Mutational analysis of a nanobody designed against CutA

The target is the divalent-cation tolerance protein CutA from Alphaproteobacteria.

Target sequence: MSHSWTYTTWPDPDSAEAAAKQLIEEKLCACANVFRGMISVYRWQGKVETAQEAIMVLKTRTDLAPALCERIVALHPHDEPCVLSLPVDTAGSAAGFLDWIDRETRPSS

Starting nanobody, numbered sequentially rather than by an antibody scheme: QLQLVESGGGLVQAGGSMRLSCAASRNIADFNMGWHRQAPGKQRELVAKIFRKGIYYADSVKGRFTISRDNTKNTVYLQMNSLKVEDTAVYYCAALDRERFKMYWGQGTQVTVSS

A model of the two together, with the target as the first chain:
């Protein structure tokens, strides 16, 4: 079973935390980490801009990553949100934690 | 910098209708607008949003709720029809400044649907 982590950015920690709670409730990811105090630097309408944002990283099974991405896009306040899926190296990761991700993303019976 | 004030909540019987309003303190043409709700003991969830790609509705409200905006009044509405007991929640207006990526929240309005 392959695992992925999903890198996302959010306009504030409250919007990220609300989405995280909903995504975990829907069993689309096992956990989410929200990081406050990120400074985003980007080009928008011809100008380089800065914004104070939050990062959210989510851990899930690779087979759920597309559904997780679609759900994040649906919940996200931005038109074109940052949602990037990165693979987890199974051999280099703690097996018990990967097993925990599998258990927490199983549908309820 | 942006203030949002919800109104129109209250008590309604199941099967009834209610319209929520969200008055913004300035022009909202450049904002993505949405409604969220939080039922007792539950997580806050997105109900509907208006953004540049169109309009989104949560599956639980699709066909029953309609979000709209009147930019001349700086106001966003949520028309709620065929209300169910499970629609009981505090409803929050939300706005995203698309340019600055800054999120604003209202204080919420209580909607109670009785059987």
């Amino acid at each position: 079973m392959s695992h992925s982590w999903t890198y996302t950015t959010w306009p504030d920690p409250d919007s990220a935390e609300a989405a995280a709670k909903q995504l975990i409730e829907e069993k689309l990811c096992a956990c989410a980490n929200v990081f406050r105090g990120m400074i985003s630097v980007y080009r928008w309408q011809g100008k380089v801009e800065t914004a104070q944002e939050a990062i959210m990283v989510l851990k899930t099974r690779t087979d759920l990553a597309p559904a997780l991405c679609e759900r994040i896009v649906a919940l996200h306040p931005h038109d074109e949100p940052c949602v990037l899926s990165l693979p987890v190296d199974t051999a280099g990761s703690a097996a018990g934690f990967l097993d925990w991700i599998d258990r927490e993303t199983r549908p309820s019976s | 910098q942006l203030q949002l004030v919800e109104s129109g909540g209250g008590l309604v019987q199941a099967g009834g209708s209610m319209r929520l309003s969200c008055a913004a303190s300035r022009n909202i043409a450049d904002f993505n607008m949405g409604w969220h709700r939080q039922a007792p003991g539950k997580q806050r969830e997105l109900v509907a949003k208006i953004f540049r790609k169109g309009i989104y509705y949560a599956d639980s409200v699709k066909g029953r709720f309609t979000i709209s905006r009147d930019n001349t009044k700086n106001t966003v509405y949520l028309q709620m029809n065929s209300l169910k007991v499970e629609d009981t929640a505090v409803y929050y207006c939300a706005a995203l400044d698309r340019e600055r990526f800054k999120m604003y929240w209202g204080q919420g309005t209580q909607v109670t649907v009785s059987s």

Nothing here rests on measurement; all structures and outcomes are predicted.

1. Consider K49G, in the binder's CDR2. Relative to the starting design, predicted affinity is lowered. K49 hydrogen-bonds to the backbone of target V73, A74 and H76, where a helix ends. Glycine has no side chain to do this, and the mutant cannot be placed reliably on the target, which suggests that the lysine is an anchor.

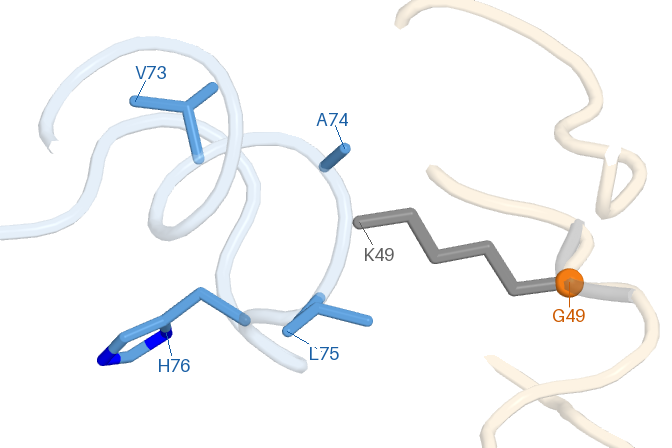
K49G overlaid on the earlier pose near target V73 to H76, with the old side chain gray, the new one orange and target residues blue. Here and below, any dashes link polar atoms that lie close in one sampled model; the text counts only contacts that most of the models share.

2. With F51Y in CDR2 and L96D in CDR3, modelled binding deteriorates versus the working design, still the starting sequence. Binder F51 rests against target D79, and binder L96 against target P11, P77 and H78. The mutant has no dependable pose. Burying a carboxylate against two prolines is a likely cost, although the mutations are not separated here.

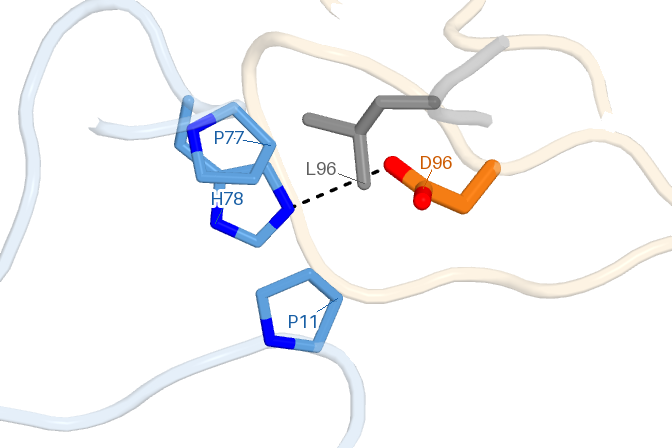
L96D beside target P11, P77 and H78.

3. Under N32R in CDR1 and K102F in CDR3, predicted binding is worse. Binder N32 hydrogen-bonds to target D79 and the backbone of target P77, whereas binder K102 makes no consistent contact. Arginine may be too long to reproduce the asparagine's bonds, but the mutant's placement is uncertain and either mutation could be responsible.

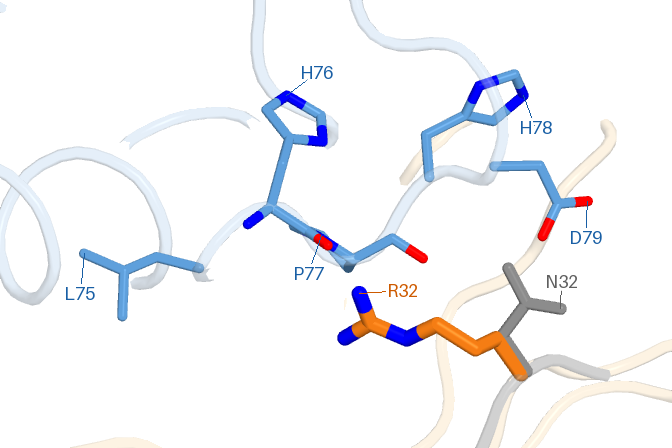
N32R overlaid on the earlier pose, with target L75 to D79.

4. Under M103Q, in CDR3, computed affinity goes down. The methionine lies against target P11, D12 and P77, and no trustworthy pose emerges without it. Glutamine is similar in length but polar, so the prolines probably favor a nonpolar neighbor.

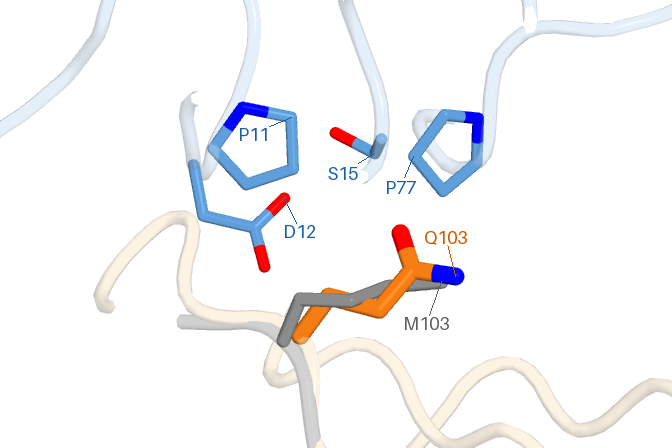
M103Q overlaid on the earlier pose, with target P11, D12, S15 and P77.

5. Consider R52K in CDR2 together with M103K. Predicted affinity is lowered. Binder R52 engages target D79 through packing, a salt bridge and a backbone hydrogen bond. The mutant's binding mode is unresolved. Lysine preserves the charge at 52 but introduces one beside the target's prolines at 103, making the latter the more plausible, though unproven, cause.

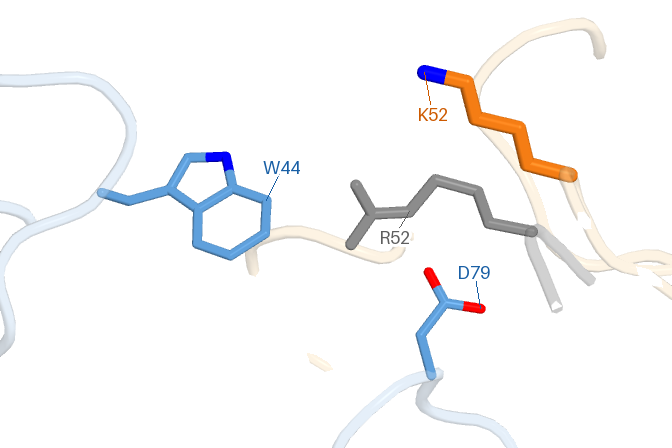
R52K overlaid on the earlier pose, with target W44 and D79.

6. With R52S and the CDR3 mutation R100K, predicted binding improves over the working design. Binder S52 gives up the salt bridge and packing with target D79, but keeps the backbone hydrogen bond and adds another hydrogen bond to that residue. Binder R100 only grazes target A51, whereas the lysine forms a salt bridge with target E49. Either change may account for the gain, and both enter the working design.

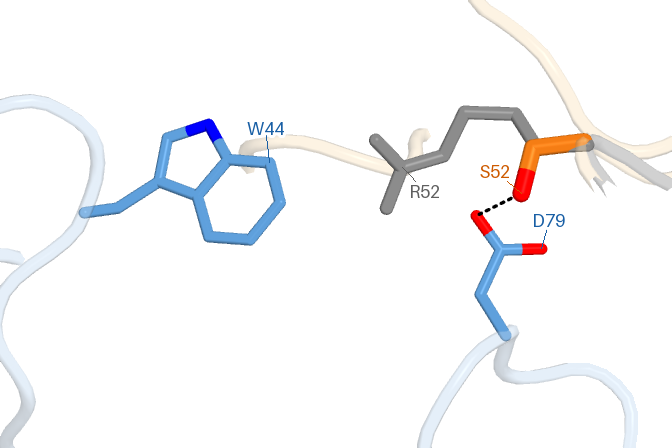
R52S beside target W44 and D79.

7. Under F101W, in CDR3, modelled binding is worse. The phenylalanine sits against target Y42, A51 and H78. Tryptophan instead lies against target E53 and H78 and hydrogen-bonds to the histidine. The larger ring appears to fit differently, and its new bond may not repay the lost packing.

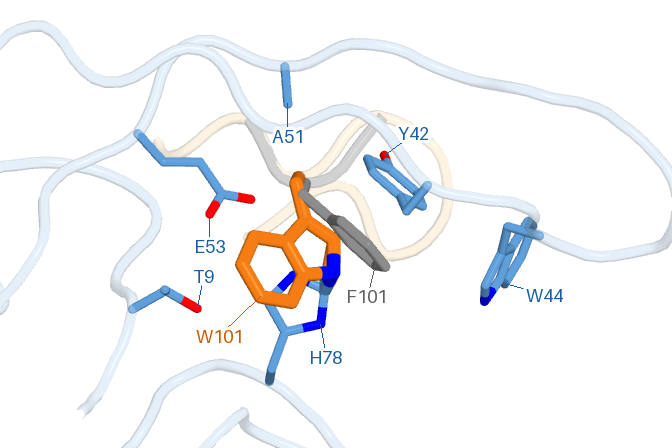
F101W among target residues including Y42, A51, E53 and H78.

8. Under S52F, predicted affinity goes down sharply. The serine hydrogen-bonds to target D79, and the mutant has no credible pose. Phenylalanine removes the hydroxyl and puts a bulky nonpolar ring beside a carboxylate, which probably needs a polar partner.

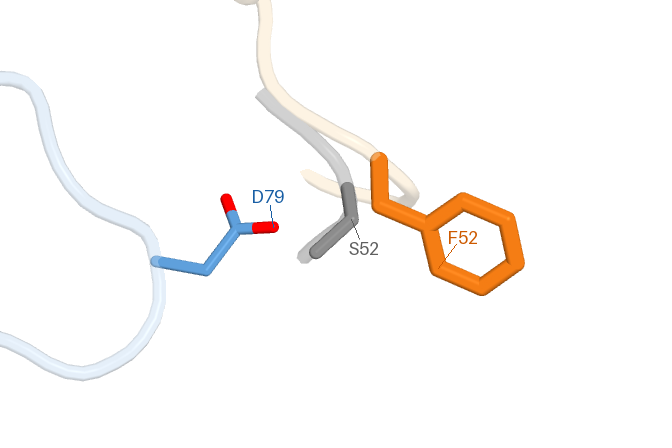
S52F overlaid on the earlier pose, with target D79.

9. Consider M103V. Relative to the working design, computed affinity is greatly lowered. The model cannot settle on a pose, but short, branched valine presumably fails to reach target P11, D12 and P77 as methionine does. Together with M103Q, this suggests that the position needs both length and nonpolar character.

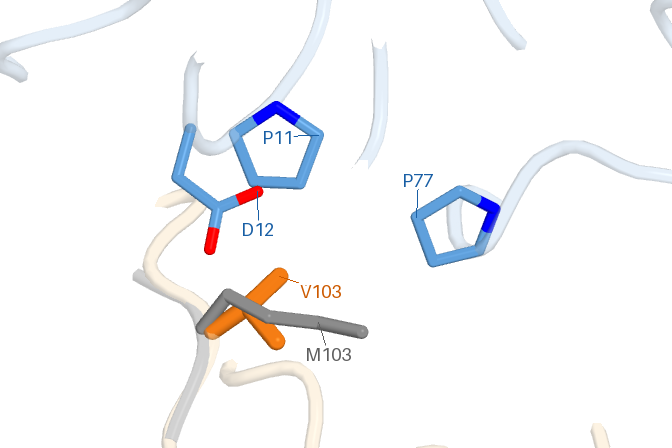
M103V overlaid on the earlier pose, with target P11, D12 and P77.

10. With E99Y and K100L in CDR3, predicted binding holds about steady, and neither mutation is kept. Binder Y99 retains the backbone hydrogen bond to target Y42 and the contact with target W44, while removing a negative charge near target E49. Binder L100 loses the salt bridge to that glutamate and only brushes target Y42 and A51. The effects may cancel, or both may be small.

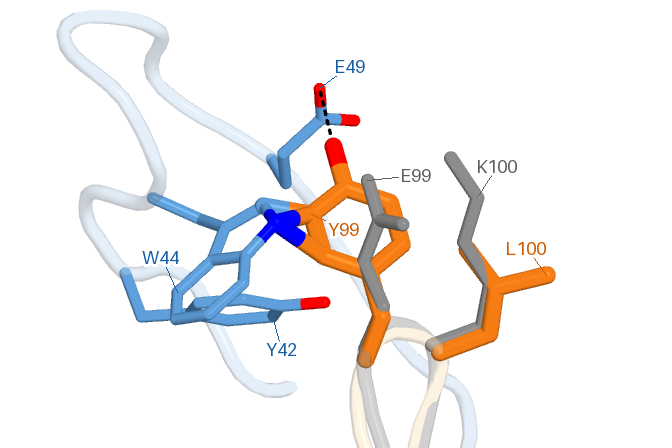
E99Y and K100L beside target Y42, W44 and E49.

11. Under F51Y and L96F, predicted binding is better, and both mutations join the working design. Binder Y51 presses against target D79, which the phenylalanine by now scarcely reaches. Binder F96 covers target P11, P77 and H78, as leucine does, and an aromatic face may suit these rings better, although neither mutation is tested alone. Elsewhere, binder K53 gains a hydrogen bond to the backbone of target D79, binder R98 meets target W44, and binder F101 trades target Y42 for W10. Binder K100 loses its salt bridge, and binder M103 its contact with target D12. Because F51Y is accommodated here, L96D looks the likelier liability in mutant 2.

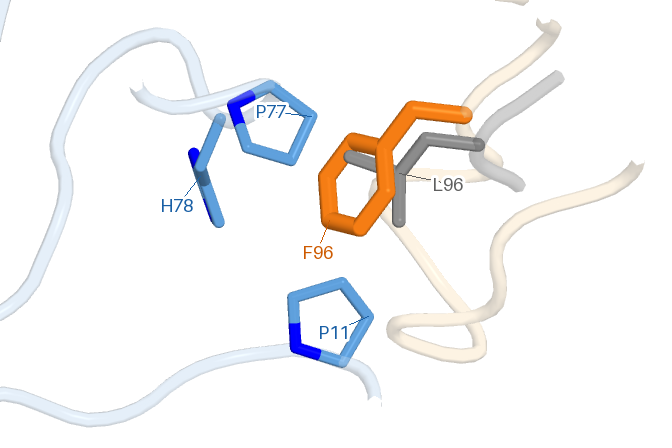
L96F beside target P11, P77 and H78.

12. Under N32P and F96M, expected affinity goes down steeply. No reliable pose is found. Proline cannot supply the asparagine's hydrogen bonds to target P77 and D79, and methionine removes the aromatic face from target P11, P77 and H78. Both mutations affect contacts with the same target loop, and their shares of the loss are unknown.

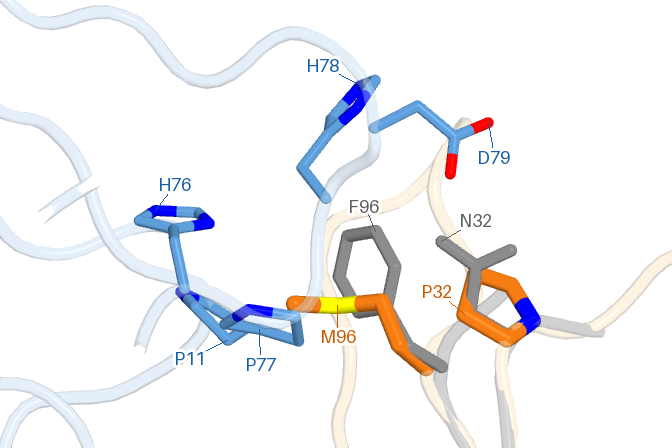
F96M and N32P overlaid on the earlier pose, with target P11 and H76 to D79.

13. Consider Y51I with E99I. Predicted affinity is neither appreciably raised nor lowered, so the working design stands. Binder I51 only skims target P77 and D79, while binder I99 keeps the backbone bond to target Y42 and the packing against target W44. The neighboring contacts gained in mutant 11 disappear, but binder F101 picks up target Y42 and A51. Position 99 seems tolerant, perhaps because its hydrogen bond needs no particular side chain.

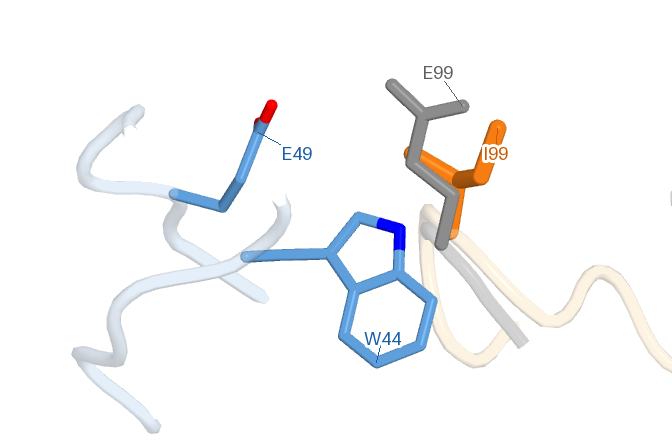
E99I beside target W44 and E49.

14. With K100R and F101Y, computed binding deteriorates versus the working design. Either residue at binder position 100 makes only glancing contact with target Y42 and A51. Binder Y101 keeps the ring's packing against target W10, P11, E53 and H78 and adds hydrogen bonds to target T9. These contacts do not explain the loss, though burying a hydroxyl may carry a cost.

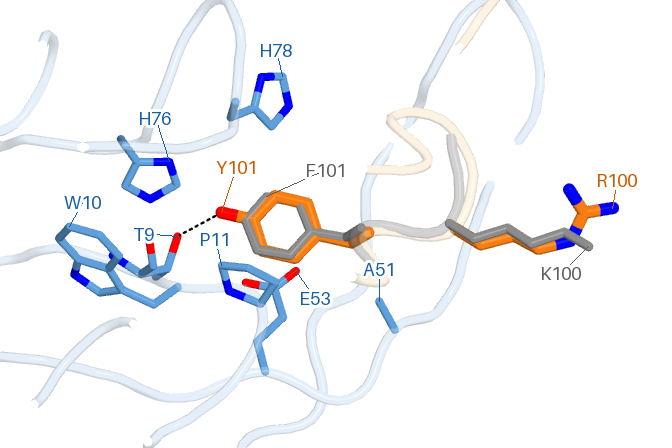
F101Y and K100R with target residues including T9, W10, P11, E53 and H78.

15. Under S52H, predicted binding is essentially unaffected, and serine is retained. Histidine leans on target D79 in place of the serine's hydrogen bond. Binder K53 gains packing against the same aspartate and binder K100 regains its salt bridge with target E49, while binder Q43 loses a hydrogen bond to target E25. Tolerance of this polar ring suggests that bulk alone does not explain S52F.

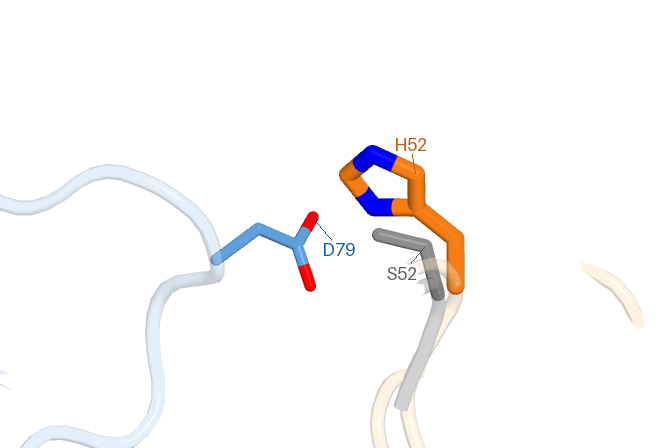
S52H beside target D79.

16. Under F101R, predicted affinity goes up, and the mutation is carried forward. The phenylalanine contacts target W10, P11, E53 and H78. Arginine instead lies along target Y42 and E53 and forms a salt bridge with the latter. Pairing with this acid, which none of the aromatic residues can do by charge, probably outweighs the lost ring contacts and the loss of the bond from binder K53 to the target D79 backbone.

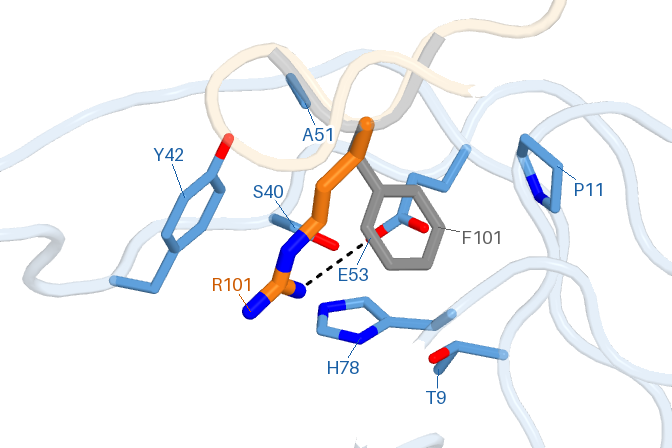
F101R among target residues including P11, Y42, E53 and H78.

17. Consider S52E with R101N. Modelled affinity is greatly lowered. Binder E52 touches target D79 and makes a backbone hydrogen bond to it, but brings like charges together. Binder N101 contacts target P11 and hydrogen-bonds to target E53 and H78, without a salt bridge. Binder R98 and E99 also lose their packing against target W44, and the backbone bond to target Y42 disappears. Repulsion and a loosened CDR3 may both contribute.

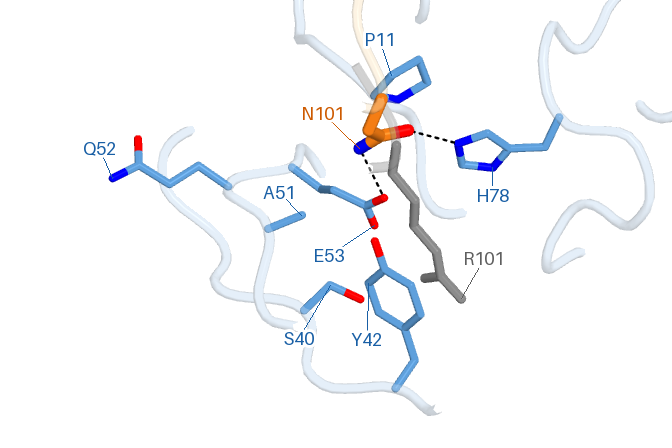
R101N among target residues including P11, Y42, E53 and H78.

18. With S52K and F96W, predicted binding deteriorates severely. The mutant cannot be positioned with confidence. Lysine removes the hydroxyl that bonds to target D79, and tryptophan may be too large for the patch formed by target P11, P77 and H78. The two effects cannot be separated.

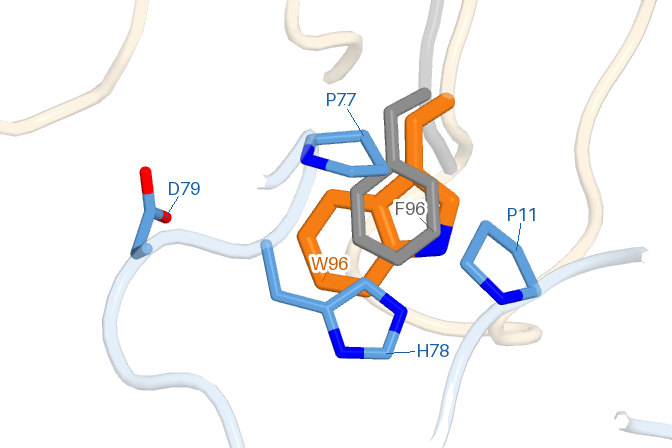
F96W beside target P11, P77, H78 and D79.

The best design overall is mutant 16, which carries F51Y, R52S, L96F, R100K and F101R. It is predicted to bind far better than the starting nanobody, and its interface is modelled with confidence.

Final sequence: QLQLVESGGGLVQAGGSMRLSCAASRNIADFNMGWHRQAPGKQRELVAKIYSKGIYYADSVKGRFTISRDNTKNTVYLQMNSLKVEDTAVYYCAAFDREKRKMYWGQGTQVTVSS

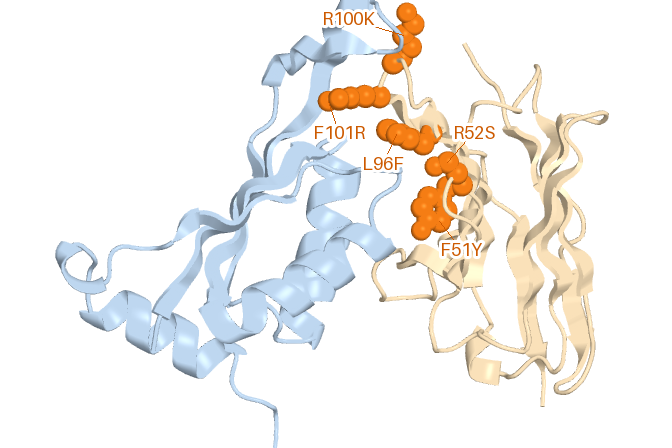
The final complex, with the target pale blue, the binder pale orange and side chains that differ from the start as orange spheres.

The predictions favor a binder that grips the target loop from H76 to E80 with polar groups and covers the target's P11, P77 and H78 with nonpolar ones. On the polar side, binder N32 bonds to target P77 and D79, binder K49 to the backbone at the adjacent helix end, and binder K53 pairs with target E80. Target D79 also receives packing from binder Y51, a hydrogen bond from binder S52 and a salt bridge from binder R98. On the nonpolar side, the favored binder residues are phenylalanine at 96 and the long, flexible methionine at 103. Binder Q43, L46 and Y56 contact the target's helices but remain untested.

At binder position 101, the models prefer arginine, which pairs with target E53, to an aromatic ring. Position 52 suits serine and accepts histidine. Positions 51, 99 and 100 appear more permissive, even though binder K100 pairs with target E49 in the final model.

The predictions argue against removing the binder's K49 side chain, placing a nonpolar ring at 52, enlarging the ring at 101, or using a short or polar residue at 103. With less certainty, since the evidence comes from paired mutations, they also disfavor arginine or proline at 32, glutamate or lysine at 52, aspartate, methionine or tryptophan at 96, and asparagine at 101.